A phenylalanine, flanked by acidic residues and a glycine-containing loop, is the most distinctive feature of this site on a ClpX-type ZB domain-containing protein from Aurantimonadaceae.

Target sequence: MSDNPDWRVHLGRHWAEQFQGSPFSFAVGDGWADLLRTVFRRVDAVLDDDERGFFAWSDIKEKFGAVRMTHNGSDHVDAIVDWAEEASKRICDRCGREGRMHTDGGWCRVRCDVCVGL

Starting minibinder, 72 residues: SEKKILYNKIWDLVARSREVRRIVREYLKVFYRYLSAEELEEIYERVKGMSYDERLAYLERVAEEVRRRHAQ

Here is the predicted structure of the unmutated complex.
């Protein structure tokens, strides 16, 4: 979990070249901050010089308990996003510790045993 | 930048399936590499008035022409 309560601002600023220049909404829980940081770092490592100029995320949100990230990137970025979606299913969206999928009240979320009991 | 914005406007009109995204990305990389923002804007204005299938055919034709102009 990020030590900075403003982790959304930090990630958006640090990885600004991966966004279209408008403020970007990270519609996910705080527990996935480190997951997103890993995704942005891995994506940065696979972008070539041409792609770096035009790459952008279009949406980053939670859907059915997992992270969903859409973008204009290559199959290499698709692979990173596919990995992140699967990884998010085992990361508590509140605290970032190991968690599992829960379905309560007709909606999905990934929580550790501590966060689900609260 | 203006080119990145125009790139994404064209992208949003055509990039629907993973297969189409792969094809269109190769066309748009050629445009981004070789065309000016003004030329990208002209492409955008042309394709936004087309049907989906017409957009794909037009982008392919323009990409082939751009590649040919810049080949030895």
């Amino acid at each position: 979990m990020s030590d900075n309560p403003d982790w959304r601002v930090h990630l958006g600023r640090h990885w600004a070249e991966q966004f279209q220049g408008s403020p970007f909404s990270f519609a996910v829980g705080d527990g996935w901050a480190d997951l997103l940081r890993t995704v942005f770092r891995r994506v940065d490592a696979v972008l070539d010089d041409d792609e770096r100029g035009f790459f952008a995320w279009s949406d980053i949100k939670e859907k059915f308990g997992a992270v969903r990230m859409t973008h204009n990137g290559s199959d290499h970025v698709d692979a990173i996003v596919d990995w992140a979606e699967e990884a998010s299913k085992r990361i508590c969206d509140r605290c970032g510790r190991e968690g599992r999928m829960h379905t309560d009240g007709g909606w999905c979320r990934v929580r550790c045993d501590v966060c689900v009991g609260l | 930048s203006e080119k990145k914005i125009l790139y994404n406007k064209i992208w949003d009109l055509v990039a629907r399936s993973r297969e189409v995204r792969r094809i269109v990305r190769e066309y748009l990389k050629v445009f981004y590499r070789y065309l000016s923002a003004e030329e990208l804007e002209e492409i955008y204005e042309r394709v936004k008035g087309m049907s989906y299938d017409e957009r794909l055919a037009y982008l392919e034709r323009v990409a082939e022409e751009v590649r040919r102009r810049h080949a030895q």

All structures and outcomes described here were computed, and none was measured.

That phenylalanine, target F54, initially lay against binder K4 and Y7 from helix 1 and K29 and Y32 from helix 2. Helix 2 also presented R18, R21, R22, K29 and R33 to target aspartates, while R25 met the target's N72–S74 loop. Each step edited the template, meaning the best design up to then, and was compared with it. Edits always refer to the binder.

## Step 1: position 32

Y32->P left predicted binding about level, and the template was retained. The tyrosine had hydrogen-bonded to the backbone of target G53 and rested against G53 and F54; proline kept only the F54 contact. Binder K29 lost its hold on target D48 and F54, while binder R25 gained a salt bridge to target E51. That new pairing may have offset the losses.

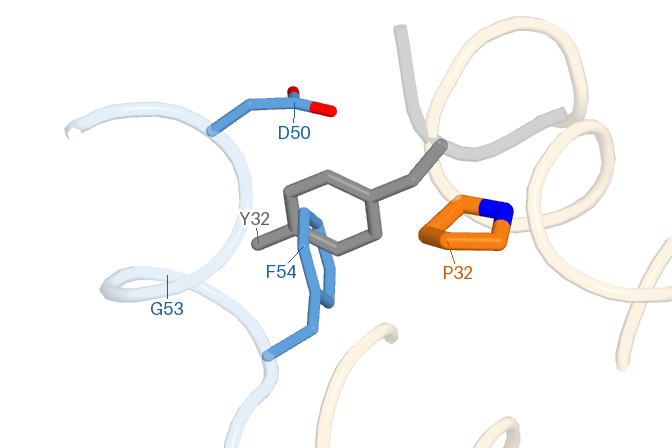
Y32->P beside target D50, G53 and F54, with the old side chain gray, the new one orange and target residues blue. These views use one predicted model apiece and draw its polar contacts as dashes; the discussion ignores those that don't recur across predictions.

## Step 2: positions 32 and 33

Y32->L + R33->K came out behind in the prediction and was discarded. The complex could not be modelled reliably, so the new contacts were unknown. Leucine lacked the hydroxyl that had reached target G53, and lysine, although still positive, may have paired less well than arginine with target D50.

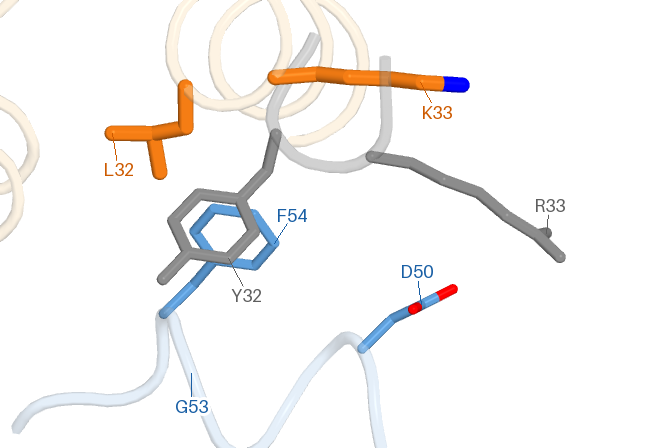
Y32->L + R33->K near target D50, G53 and F54.

## Step 3: positions 4 and 18

K4->F + R18->Q was predicted to impair binding, gave no dependable placement and was dropped. K4 had hydrogen-bonded to the backbone of target E17, F19 and F55, which phenylalanine's ring could not do. Glutamine removed the charge with which R18 had engaged target D82. Either edit could have been responsible.

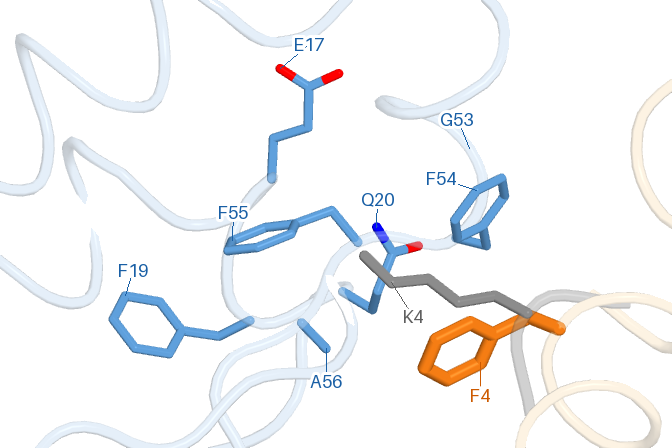
K4->F with target E17, F19, Q20, F54 and F55.

## Step 4: positions 4 and 25

With K4->R + R25->D, the design fell far behind in the prediction and was set aside. Its position on the target was uncertain. R25 had hydrogen-bonded to the backbone of target N72 and G73, and aspartate could plausibly have been repelled by nearby E51 and D75. Arginine at position 4 preserved the charge but added bulk.

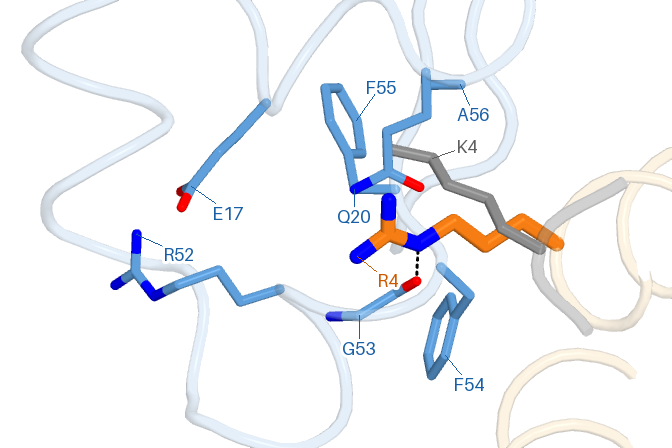
K4->R with target E17, Q20, F54 and F55.

## Step 5: positions 25 and 33

R25->S + R33->H was predicted to impair binding severely, so the template stood. No trustworthy complex emerged. Serine was probably too short to lie along target G73 and S74 as R25 had, and a mostly neutral histidine would poorly replace the salt bridge from R33 to target D50.

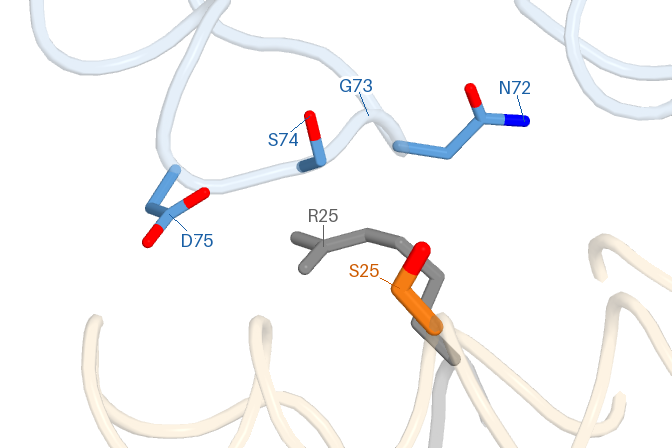
R25->S beside target N72, G73, S74 and D75.

## Step 6: positions 18 and 21

The pair R18->Q + R21->L came out far behind in the prediction and was not kept. These arginines, a helical turn apart, had formed salt bridges to target D82 and D78, respectively. Removing both charges likely left that acidic helix without partners, though the binder's placement was too uncertain to confirm this.

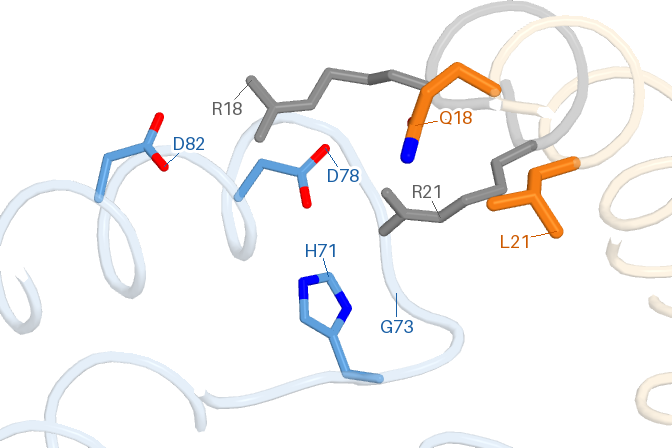
R18->Q + R21->L facing target H71, G73, D78 and D82.

## Step 7: positions 4 and 21

For K4->Y + R21->V, the prediction was a large impairment of binding, and the template remained. Again the docking was unresolved. Tyrosine put a bulky ring where K4 had reached the target backbone around F54. Valine could not reproduce the salt bridge from R21 to target D78, and it also suits helices poorly.

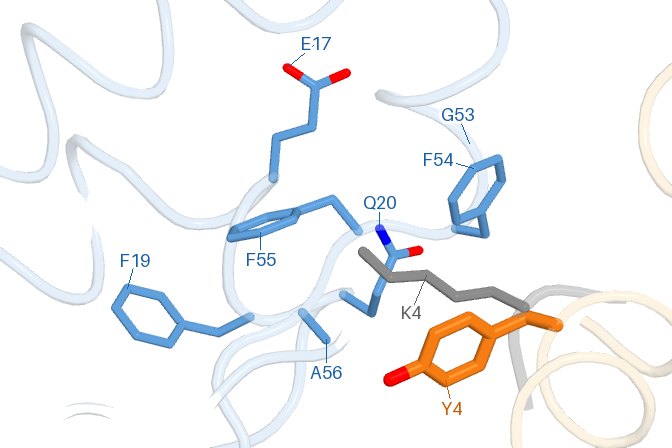
K4->Y among target E17, F19, Q20, F54 and F55.

## Step 8: positions 21 and 25

R21->K + R25->K landed far behind in the prediction, without a reliable binding geometry, and was abandoned. Both positions stayed positive, so charge alone was apparently insufficient. Arginine's flat, multi-donor guanidinium group may have mattered at target D78, at the N72–S74 loop, or at both.

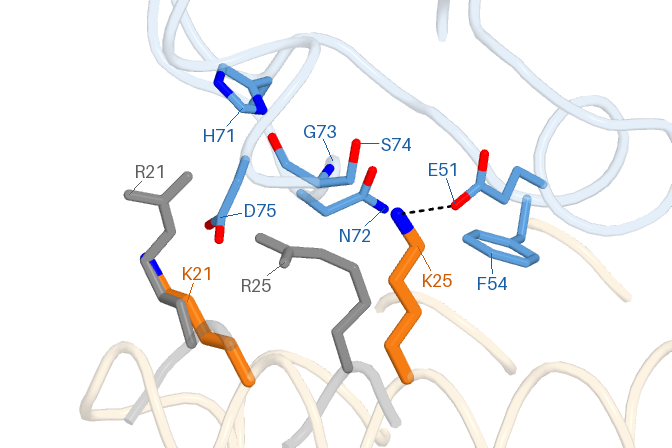
R21->K + R25->K near target E51, F54 and the H71–D75 stretch.

## Step 9: positions 4 and 25

K4->A + R25->H came out ahead in the prediction and became the template. Alanine gave up the lysine's backbone hydrogen bonds but still touched target F54. Histidine traded the arginine's backbone bonds for a hydrogen bond to target E51, and settled against E51 and F54 while remaining beside G73 and S74. Binder K29 also gained contact with E51, whereas binder N8 no longer leaned on target Q20.

Closer packing around F54 may have outweighed the lost bonds, but neither edit was tested alone.

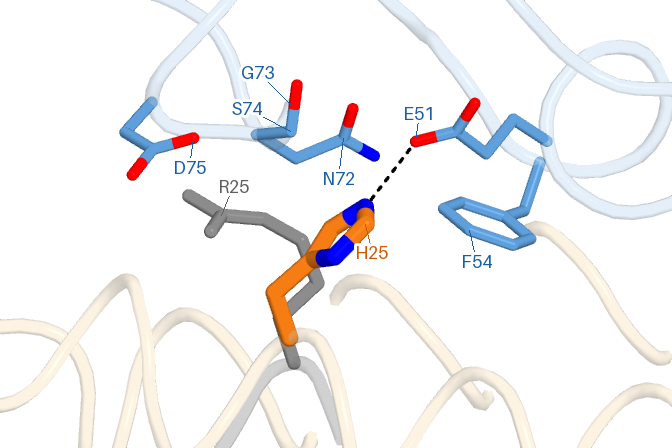
R25->H amid target E51, F54 and N72–D75.

## Step 10: position 32

Y32->F made no appreciable difference to predicted binding and was not adopted. The ring still covered target G53 and F54, but the hydrogen bond to the G53 backbone was gone. As with proline in step 1, the hydroxyl appeared dispensable.

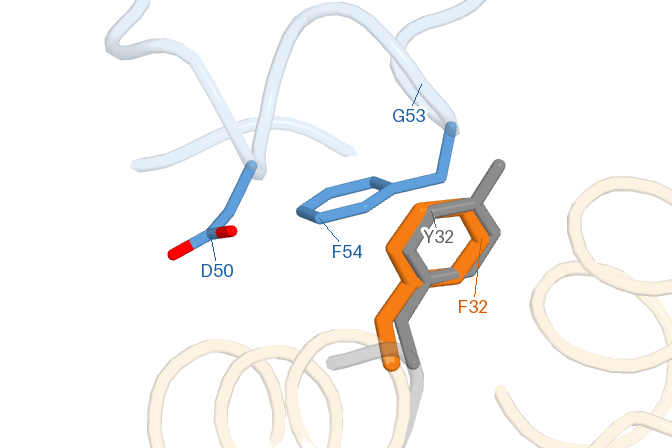
Y32->F next to target D50, G53 and F54.

## Step 11: positions 22 and 25

R22->I + H25->Y finished about even in the prediction, leaving the template unchanged. Isoleucine only grazed target D75, against which R22 had rested. Tyrosine reproduced the histidine's hydrogen bond to target E51 and its contacts with E51, F54, G73 and S74, suggesting that either polar ring fitted. Elsewhere, binder Y7 gained a hydrogen bond to the backbone of target N72, and binder K29 lost contact with target D50.

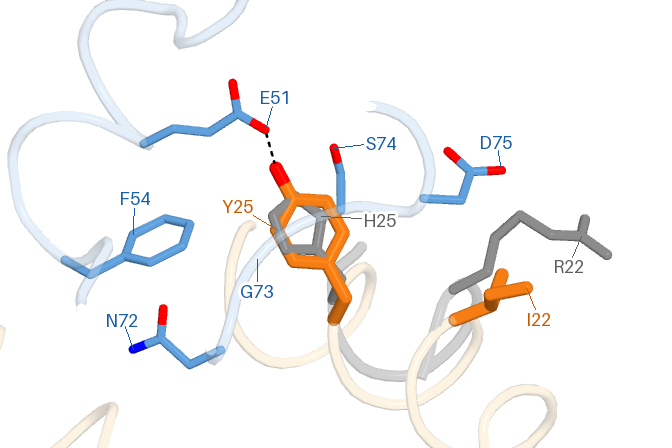
R22->I + H25->Y with target E51, F54 and N72–D75.

## Step 12: position 7

Y7->F was predicted to improve binding and was carried forward. Both rings lay against target F54 and N72, and binder H25 lost its hydrogen bond to target E51, so the contacts did not explain the gain. Possibly the tyrosine hydroxyl had been costly to bury without a steady partner.

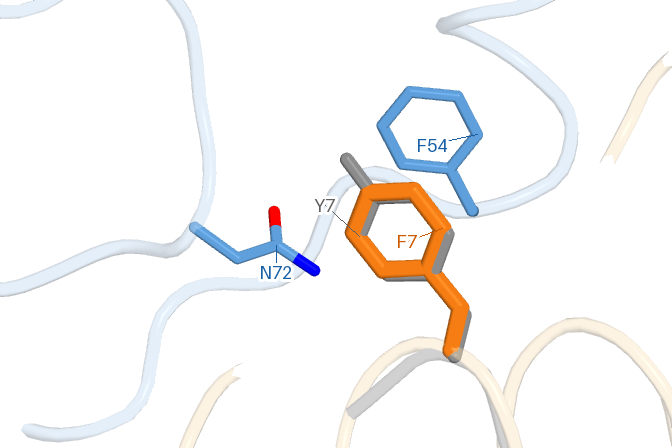
Y7->F against target F54 and N72.

## Step 13: positions 8 and 33

N8->T + R33->E put the design far behind in the prediction, and it was rejected. No convincing complex was obtained. The shorter, branched threonine may have missed the hydrogen bond that N8 made to target N72. Glutamate placed a negative charge where R33 had met target D50, a likely source of repulsion.

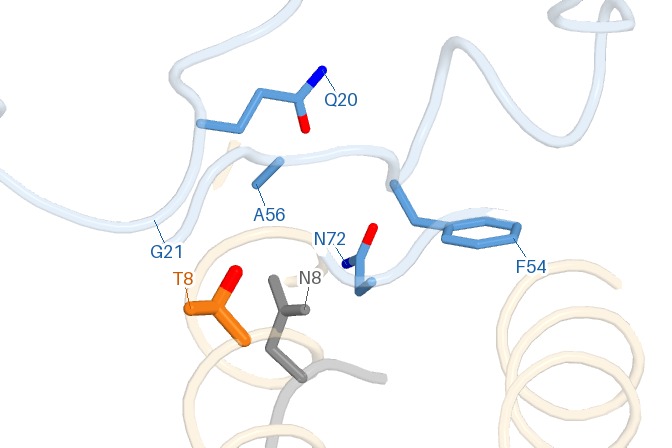
N8->T near target Q20, F54, A56 and N72.

## Step 14: positions 26 and 32

E26->G + Y32->F came out ahead in the prediction, and both edits entered the template. Position 26 had no persistent target contact before or after. F32 stayed against target G53 and F54 without the hydrogen bond, and binder K29 gained a salt bridge to target E51.

Y32->F alone had been neutral on an earlier template, which pointed tentatively to E26->G. Removing that glutamate may have freed K29 or eased repulsion from the acidic target.

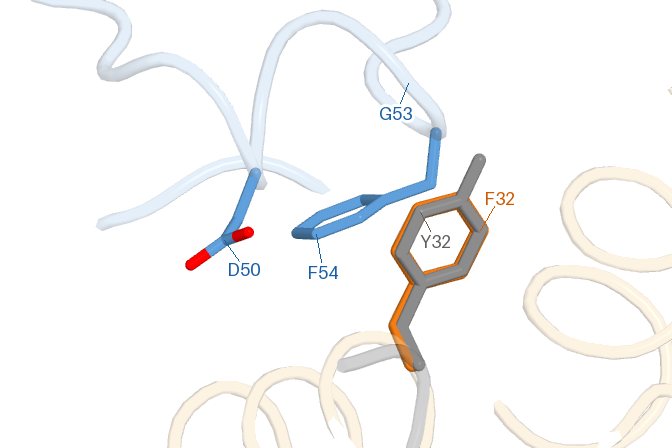
Y32->F alongside target D50, G53 and F54.

## Step 15: positions 7 and 21

F7->W + R21->H was predicted to impair binding sharply and was not retained. Tryptophan kept the contacts with target F54 and N72, but histidine lost the salt bridge to target D78 and found no stable partner. That loss was the likelier cause, although crowding by the larger ring could not be excluded.

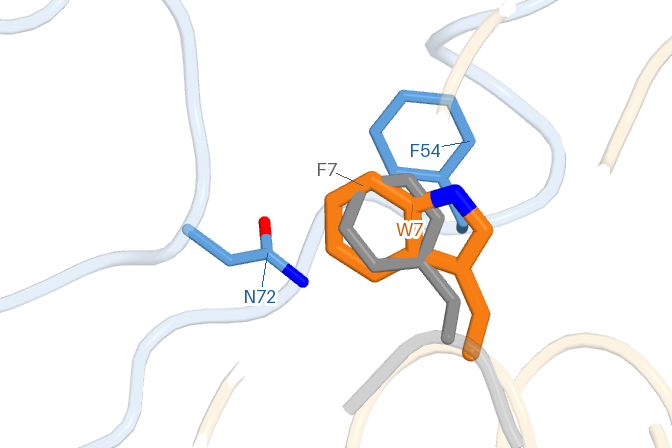
F7->W beside target F54 and N72.

## Step 16: position 42

Predicted binding was essentially unchanged by E42->A, so the template was kept. This helix 3 position made no lasting target contact with either side chain, which probably explained the indifference.

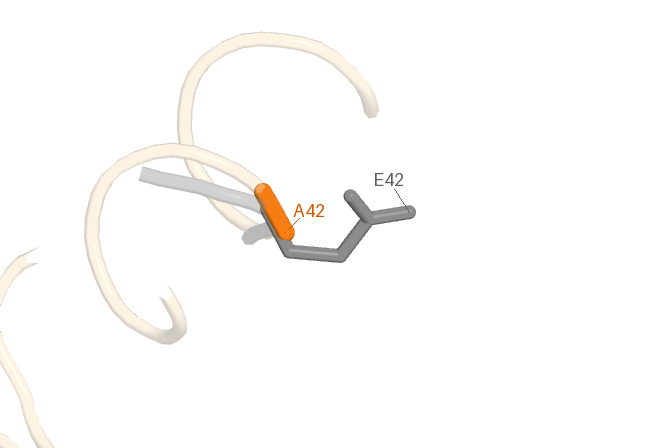
E42->A, with no target residue close enough to be drawn.

## The final design and the target's preferences

The best design was that of step 14, carrying K4->A + Y7->F + R25->H + E26->G + Y32->F. It came out far ahead of the start in the prediction, with a confidently modelled interface.

Final sequence: SEKAILFNKIWDLVARSREVRRIVHGYLKVFFRYLSAEELEEIYERVKGMSYDERLAYLERVAEEVRRRHAQ

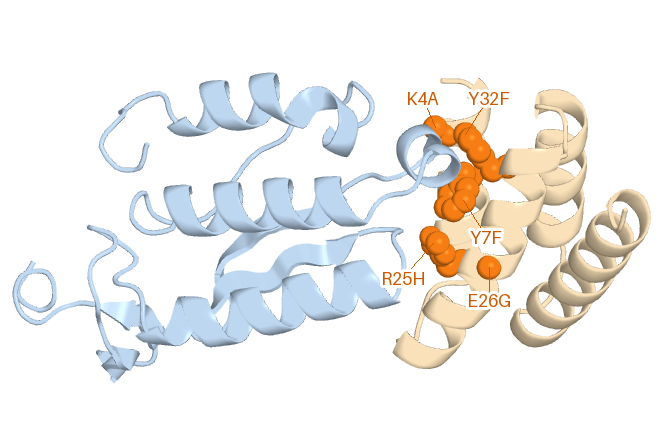
The final complex, with the target pale blue, the binder pale orange and side chains differing from the start as orange spheres.

The predictions favored surrounding target F54 with a small binder residue at 4, phenylalanine at 7, a polar ring at 25 and the aliphatic stem of K29. Phenylalanine at 32 completed this cluster, though that position also tolerated tyrosine and proline. Binder N8 and W11 met target N72 through a hydrogen bond and packing, respectively.

Around this core, the predictions favored positive side chains facing the target's acids: binder R18 at D78 and D82, R21 at D78, K29 at D48 and E51, and R33 at D50. Position 22 appeared more permissive, and position 26 may be better without an acid. The changes to avoid were replacement of R18, R21, R33 or N8, large side chains at 4, and aspartate, serine or lysine at 25. Each was tested only alongside another edit, so its individual predicted cost remained uncertain.